The target was a chromo shadow domain-containing protein from Acrobeloides nanus.

Target sequence: NEPTQKKATVETPKEKPKESYGITRSDAVDFIIGVKKDEHDEELEALVKYKNGNDEFIPTSIVAELAPKDLIQYYESRLRFLQA

Starting antibody Fv, with the heavy (H:) and light (L:) chains each numbered sequentially: VH: EVQLQQSGPELVRPGASMKISCKASGYTFTGFNMNWVKQSHGKNLEWIGLINFLKGGTSYNQKFKGKATLTVDKSSSTAYMELLSLTSEDSAVYYCARIPILILNEEDENYWGQGTTLTVSS VL: QAVVTQESALTTSPGETVTLTCRSSTGAGITGHHTNWVQEKPDHLFTGLIGGDNNRSPGVPARFSGSLIGDKAALTITGAQTEDEAIYFCALLYSGHWVFGGGTKLTVL

Computed backbone of the complex, before any changes:
Amino acid sequence: NEPTQKKATVETPKEKPKESYGITRSDAVDFIIGVKKDEHDEELEALVKYKNGNDEFIPTSIVAELAPKDLIQYYESRLRFLQA
Amino acid sequence: EVQLQQSGPELVRPGASMKISCKASGYTFTGFNMNWVKQSHGKNLEWIGLINFLKGGTSYNQKFKGKATLTVDKSSSTAYMELLSLTSEDSAVYYCARIPILILNEEDENYWGQGTTLTVSS
Amino acid sequence: QAVVTQESALTTSPGETVTLTCRSSTGAGITGHHTNWVQEKPDHLFTGLIGGDNNRSPGVPARFSGSLIGDKAALTITGAQTEDEAIYFCALLYSGHWVFGGGTKLTVL
């Protein structure tokens, strides 16, 4: 009796794109070059630079799952603390 | 205010190497990439590559791999581009620039250095 | 190899509205390329005008605006001034690389 109702960590629309990303194949992330909105203006994509020299845009939801420290480091580098 | 101050003009001989500096001020340097751009004959612009101040990671236009090497010195807030094995085709004006991908706040704006003229002559 | 195309030259008059365009040769449309617009004045004075398709840099006059129109990115100058005579470049982002257009020489007579 194996309940597989979970989650489904892999949603339907991301299943195919997820397999195509180098981060899914454990390619080492060097740094995140930048973040943009996708072409539907609904989600964020990160431009990931790999240590092997390749780069690609990856949804930040996937980066958060597979390389969270790199995404956190990027966001921390962009933080500003406002003065009251 | 954001300022990108580049090193002055250079006259060098073919086969030499040279390094252009770009000192950044007026913003938190670790949060941004520094881009480098070549302007040939006073009009054509070509992107050379970028370097991340935080990790020193680079991304290059394939055309300039082996020609340009990008580095940073975080302690002096200075980015460098070294050009190797110079030929007359490398004569151009070179710029450092902040060219944002996503605009998150007003500090994500497009800023350019004043340019560094390189002349390679025998 | 991506080519970014701009008008080579345009002429306008003070007070008129002029639109400069920027398009990709790849046929992939203009959305998602995060257009940047820069102005070049003599001698090699570059001023960033627009980033992220439509975000005006601080200090850039409000008469400059960026937009996407059909398959093109556009820089519109509403009420052109004589000091707007310059060369205008766009840059499009392709897979982590910026590709510049050839520049549009704007003459204001």

All structures and changes in binding described here were predicted by a computational model, and none was measured.

## Variant 1: H:L102F

H:L102F, in CDR-H3, left the modelled interaction about as strong as before. The leucine had rested against V35 and K36 on a target strand, whereas the phenylalanine lay against the helical residue R78. The H:G31 backbone gained a hydrogen bond to R78, and L:H34 lost contact with target K36. These changes apparently offset one another, and the starting design remained the template for further substitutions.

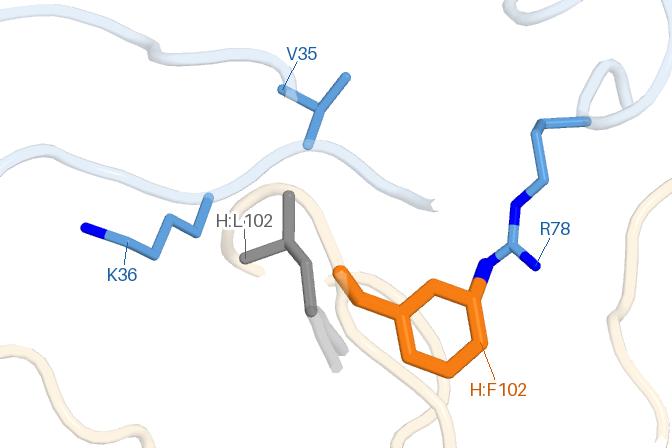
H:L102F near target V35, K36 and R78, with the old side chain gray, the new one orange and target residues blue. Dashes in these pictures mark polar contacts in a single prediction; the discussion ignores those that don't recur across predictions.

## Variant 2: H:G31N

The CDR-H1 substitution H:G31N was computed to be neutral. Glycine had only grazed target S77 and R78. Asparagine settled against S77 and hydrogen-bonded to it, while a backbone hydrogen bond linked it to R78. Polar groups must give up water to pair with each other, which may explain why the new bonds brought no advantage. Glycine was retained.

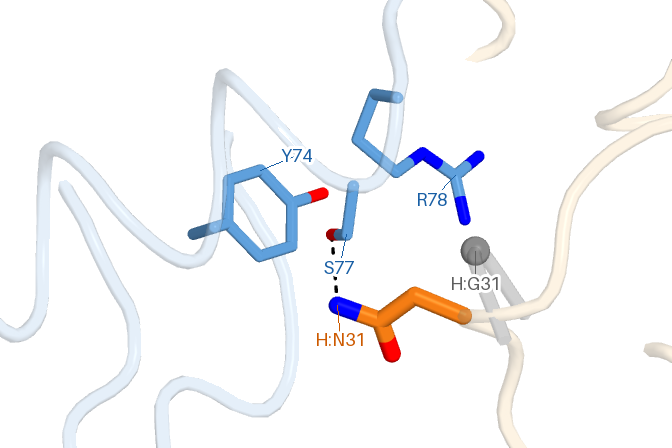
H:G31N beside target Y74, S77 and R78.

## Variant 3: L:S95I

With L:S95I in CDR-L3, the prediction showed neither gain nor loss. Isoleucine turned the serine's faint contact with target D55 and F57 into close packing. A hydrocarbon side chain suits the phenyl ring but is a poor neighbor for a carboxylate, so the effects may have cancelled. The template was unchanged.

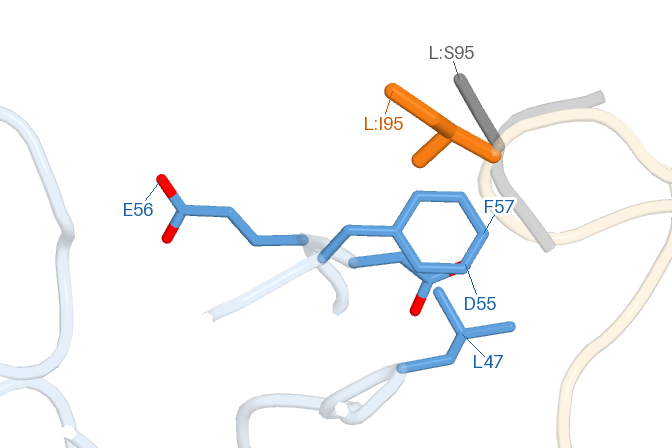
L:S95I with target L47, D55, E56 and F57.

## Variant 4: H:D108S

H:D108S, in CDR-H3, came out level with the template in the prediction. The aspartate's salt bridge to target R78 disappeared, and serine found no lasting partner, but H:E109 took over the bridge. Meanwhile H:E107 lost its packing and salt bridge with target R80, and H:Y27 came into contact with that arginine. Neighboring residues thus seemed able to compensate. The aspartate stayed.

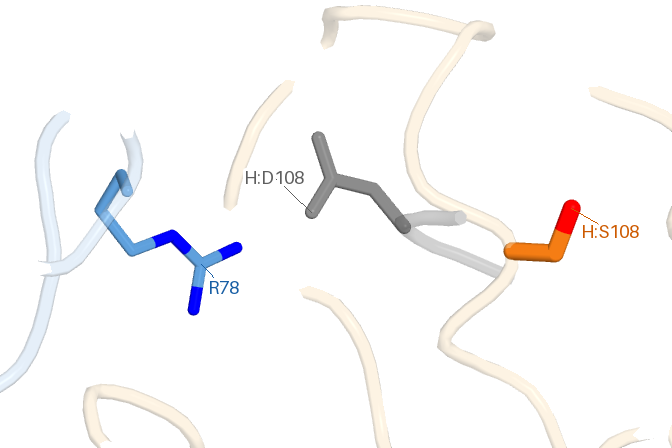
H:D108S and target R78.

## Variant 5: L:S95N

The modelled interface was no better or worse for L:S95N. Serine had brushed both target D55 and F57, and asparagine brushed only D55. Since neither this amide nor the hydrophobic isoleucine had mattered, the position appeared tolerant, and serine was kept.

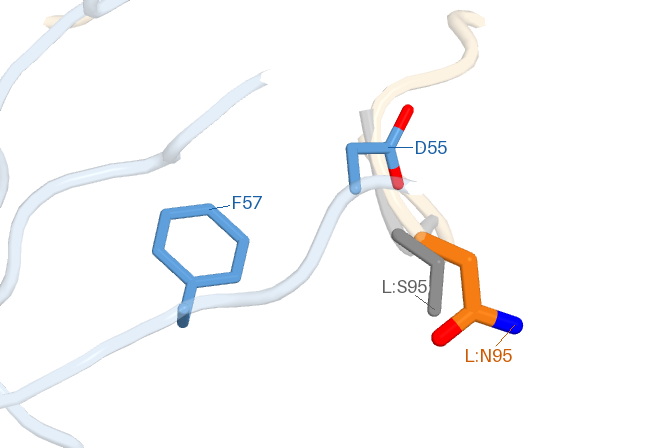
L:S95N near target D55 and F57.

## Variant 6: H:L50V

H:L50V, in CDR-H2, produced a predicted loss. Leucine had nestled against F31 and I33, hydrophobic residues of a target strand. Valine is one carbon shorter and branches nearer the backbone, so it may have failed to reach them. That explanation was tentative because the variant could not be placed reliably on the target. The substitution was discarded.

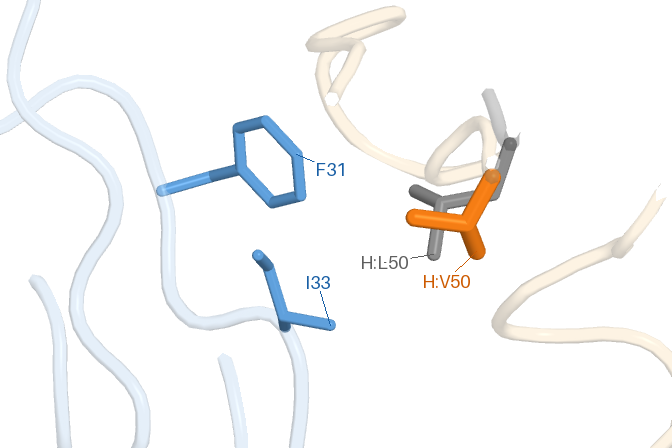
H:L50V with target F31 and I33.

## Variant 7: L:G96L

The modelled interface deteriorated with L:G96L in CDR-L3. Glycine had sat just within reach of target L47, D55 and F57. The leucine variant had no trustworthy binding arrangement, so its contacts were unknown. The side chain may have been too long for the space, or the loop may have accommodated it poorly. The template kept its glycine.

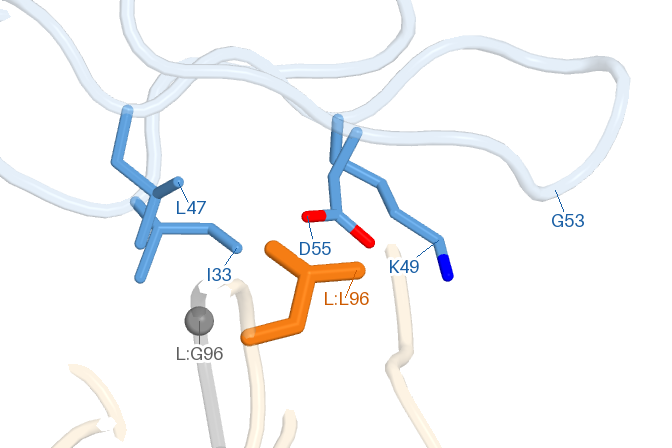
L:G96L among target I33, L47, K49, G53 and D55.

## Variant 8: H:S59Y

H:S59Y, in CDR-H2, made no appreciable difference to predicted binding. Serine had touched target K49 and hydrogen-bonded to it. Tyrosine spread across I33, K49 and D55 and directed its hydrogen bond to D55 instead. Why the broader contact gave no benefit was unclear, and it was not carried forward.

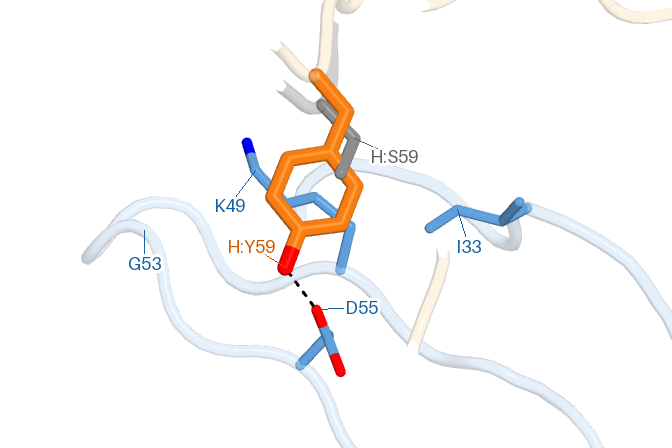
H:S59Y alongside target I33, K49, G53 and D55.

## Variant 9: L:G96T

For L:G96T, the computed interaction held steady. Threonine fitted against target L47 and D55, which glycine had scarcely reached. Set beside the leucine result, this suggested room for a compact, partly polar side chain, though no reward for filling it. The starting design was still the template.

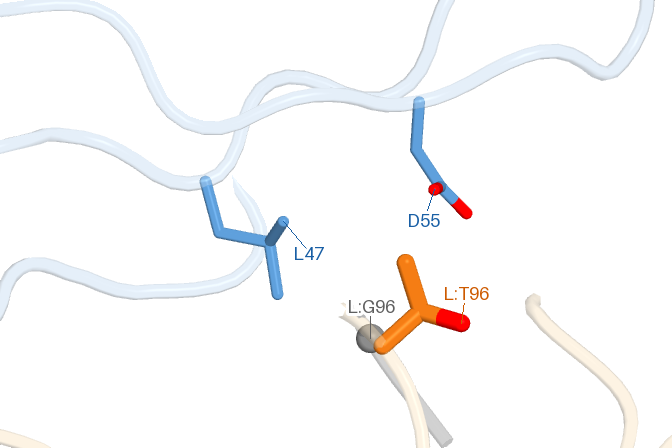
L:G96T next to target L47 and D55.

## Variant 10: H:G31Y

H:G31Y came out behind in the prediction. Glycine had made only glancing contact with target S77 and R78, and the tyrosine variant's position on the target was too uncertain to interpret. Because asparagine had been tolerated here, the bulk of the ring was a more plausible cause than the loss of glycine itself. Tyrosine was not adopted.

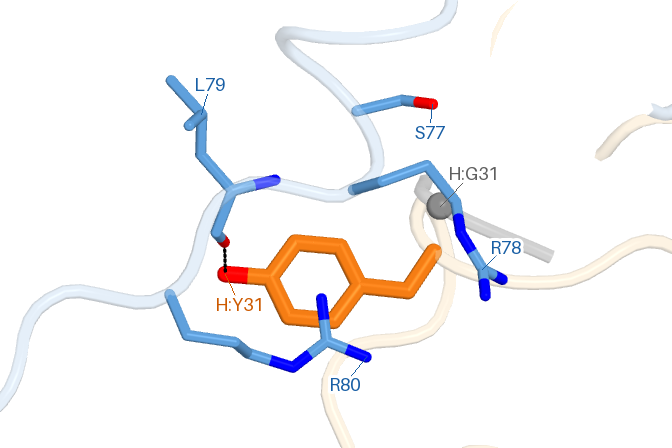
H:G31Y near target S77, R78, L79 and R80.

## Variant 11: H:L102S

H:L102S yielded a predicted gain. In place of the leucine's nonpolar contact with target V35 and K36, serine formed a hydrogen bond to the V35 backbone. An exposed strand edge offers polar backbone groups that the side chains of leucine and phenylalanine cannot satisfy, which probably favored the hydroxyl. This variant became the template.

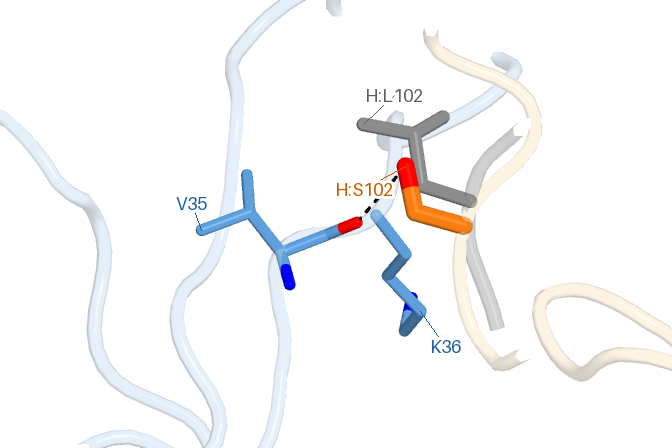
H:L102S beside target V35 and K36.

## Variant 12: L:H34L

The modelled interaction grew stronger with L:H34L in CDR-L1. Both histidine and leucine lay against target K36, so the contacts alone did not explain the result. Lysine has a long hydrocarbon stem beneath its charged tip, and leucine may have matched that stem better than the polar imidazole did. L:H34L joined H:L102S in the template.

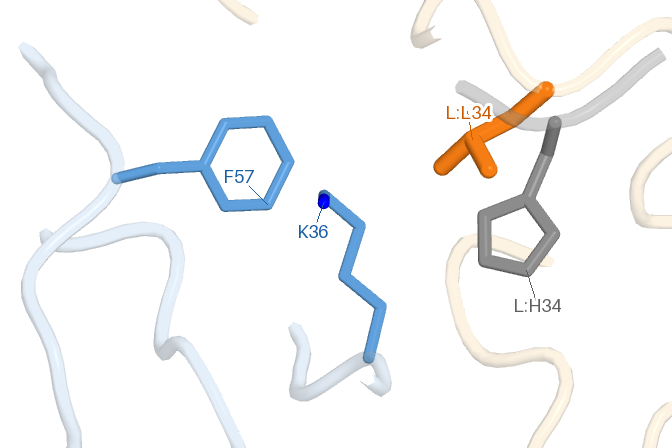
L:H34L with target K36 and F57.

## Variant 13: H:L54R

H:L54R, in CDR-H2, was computed to be neither favorable nor unfavorable. Leucine had leaned on Q73 in the target helix, whereas arginine only skimmed Q73 and S77. Elsewhere, the H:G31 backbone hydrogen-bonded to target R78, H:S102 met K36, and L:S95 hydrogen-bonded to D55. Either these adjustments compensated or the leucine had contributed little. The template did not change.

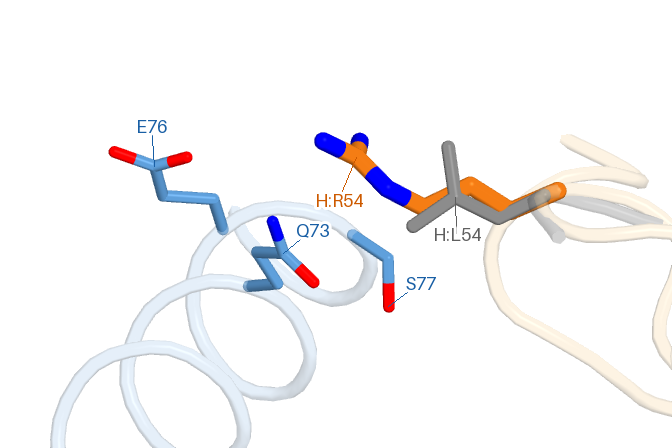
H:L54R near target Q73, E76 and S77.

## Variant 14: H:L104Q

Predicted binding was essentially unaltered by H:L104Q in CDR-H3. Leucine had covered target V35, K37 and L44. Glutamine left that patch and hydrogen-bonded to R78, as did the H:G31 backbone. The exchange of nonpolar packing for polar bonds appeared to be an even one, and leucine remained.

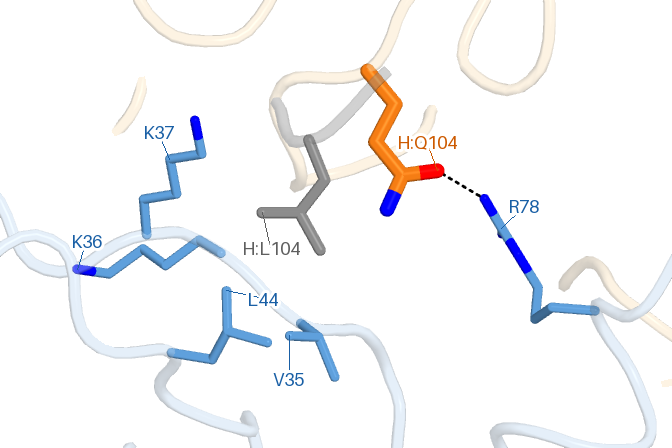
H:L104Q with target V35, K36, K37, L44 and R78.

## Variant 15: H:S102Q

H:S102Q came out ahead of the template in the prediction. Serine had hydrogen-bonded to the backbone of target V35. The longer glutamine ran along K36 and bonded to the backbone of K37. It seemed to combine the packing that leucine had offered with the backbone recognition that serine had supplied. Glutamine was carried forward alongside L:H34L.

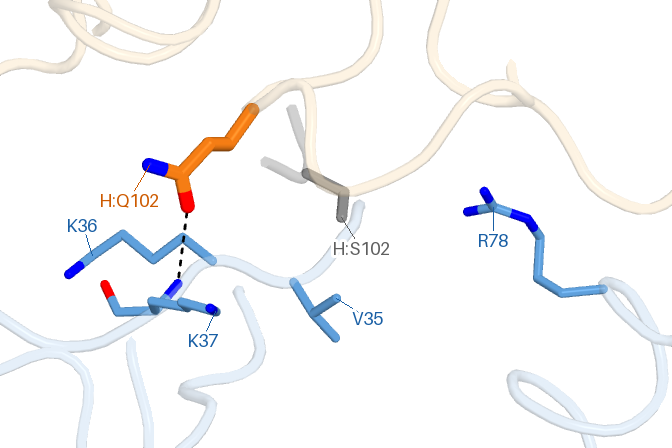
H:S102Q with target V35, K36, K37 and R78.

## Variant 16: H:I101N

H:I101N, in CDR-H3, caused a large predicted loss. In the template, isoleucine fitted against target G34, V35 and F57, while asparagine made only tenuous contact with I33, G34 and V35. The disruption spread: H:Q102 lost both its K36 contact and its hydrogen bond to the K37 backbone, and H:K55 parted from target F31.

New contacts of H:I103 with target K36 and K37, and a hydrogen bond from the H:G31 backbone to R78, did not make up the deficit. A hydrophobic side chain at H:101 probably anchored the loop and positioned its neighbor. Isoleucine was retained.

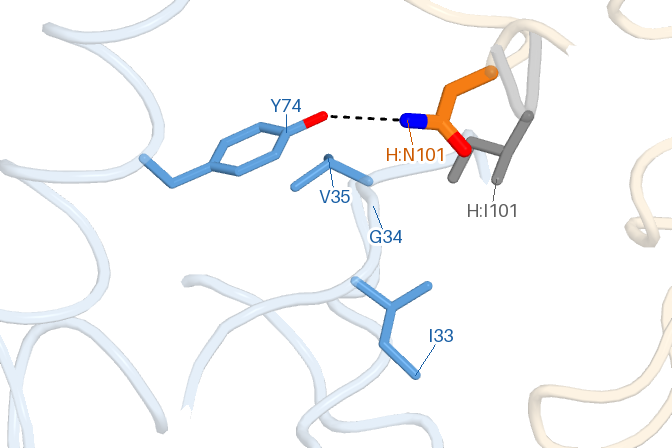
H:I101N near target I33, G34, V35 and Y74, with the old binder overlaid on the new pose.

## Variant 17: H:I101L

With H:I101L, the modelled interface was on a par with the template. Leucine preserved the isoleucine's contacts with target G34 and F57 and exchanged V35 for L47. Together with the asparagine result, this suggested that hydrophobic character mattered more than exact branching. The template kept isoleucine.

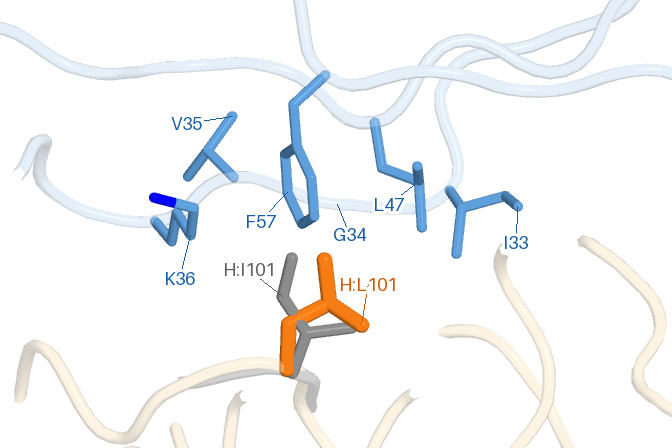
H:I101L among target I33, G34, V35, K36, L47 and F57.

## The resulting design

The best design was variant 15, which differed from the start by H:L102Q and L:H34L. It came out far ahead of the starting antibody in the prediction, although its modelled interface carried only moderate confidence.

Final sequence: VH: EVQLQQSGPELVRPGASMKISCKASGYTFTGFNMNWVKQSHGKNLEWIGLINFLKGGTSYNQKFKGKATLTVDKSSSTAYMELLSLTSEDSAVYYCARIPIQILNEEDENYWGQGTTLTVSS VL: QAVVTQESALTTSPGETVTLTCRSSTGAGITGHLTNWVQEKPDHLFTGLIGGDNNRSPGVPARFSGSLIGDKAALTITGAQTEDEAIYFCALLYSGHWVFGGGTKLTVL

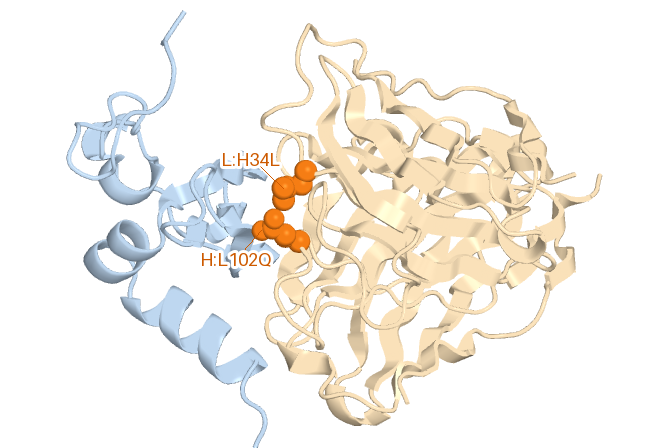
The whole final complex, with the target pale blue, the binder pale orange and side chains that differ from the start shown as orange spheres.

## What the predictions favored

The predictions favored a binder that combined hydrophobic packing on the target's strands with hydrogen bonds to their backbone. Isoleucine or leucine suited H:101, facing target G34 and F57, and leucine suited H:50, facing F31. Position H:102 preferred a polar side chain able to bond to the backbone of the V35 to K37 stretch, with glutamine the best tried. Leucine was preferred to histidine at L:34, against target K36.

Other contacts completed the final interface. H:N33 and H:K55 bonded to the backbone of target I33 and D30, and L:L93 lay against F57. Salt bridges joined H:K55 to target D70, H:E107 to R80 and H:D108 to R78. Of these residues only H:D108 was varied, and it proved replaceable in the model, with another acid nearby. H:54, H:59, H:104 and L:95 also accepted different side chains without predicted benefit.

The changes to avoid were a polar residue such as asparagine at H:101 and, with less structural certainty, a shorter side chain at H:50 or bulky ones at H:31 and L:96. Additional contacts at the tolerant positions were not enough to improve predicted binding; the gains came from adjusting the chemistry around target V35, K36 and K37.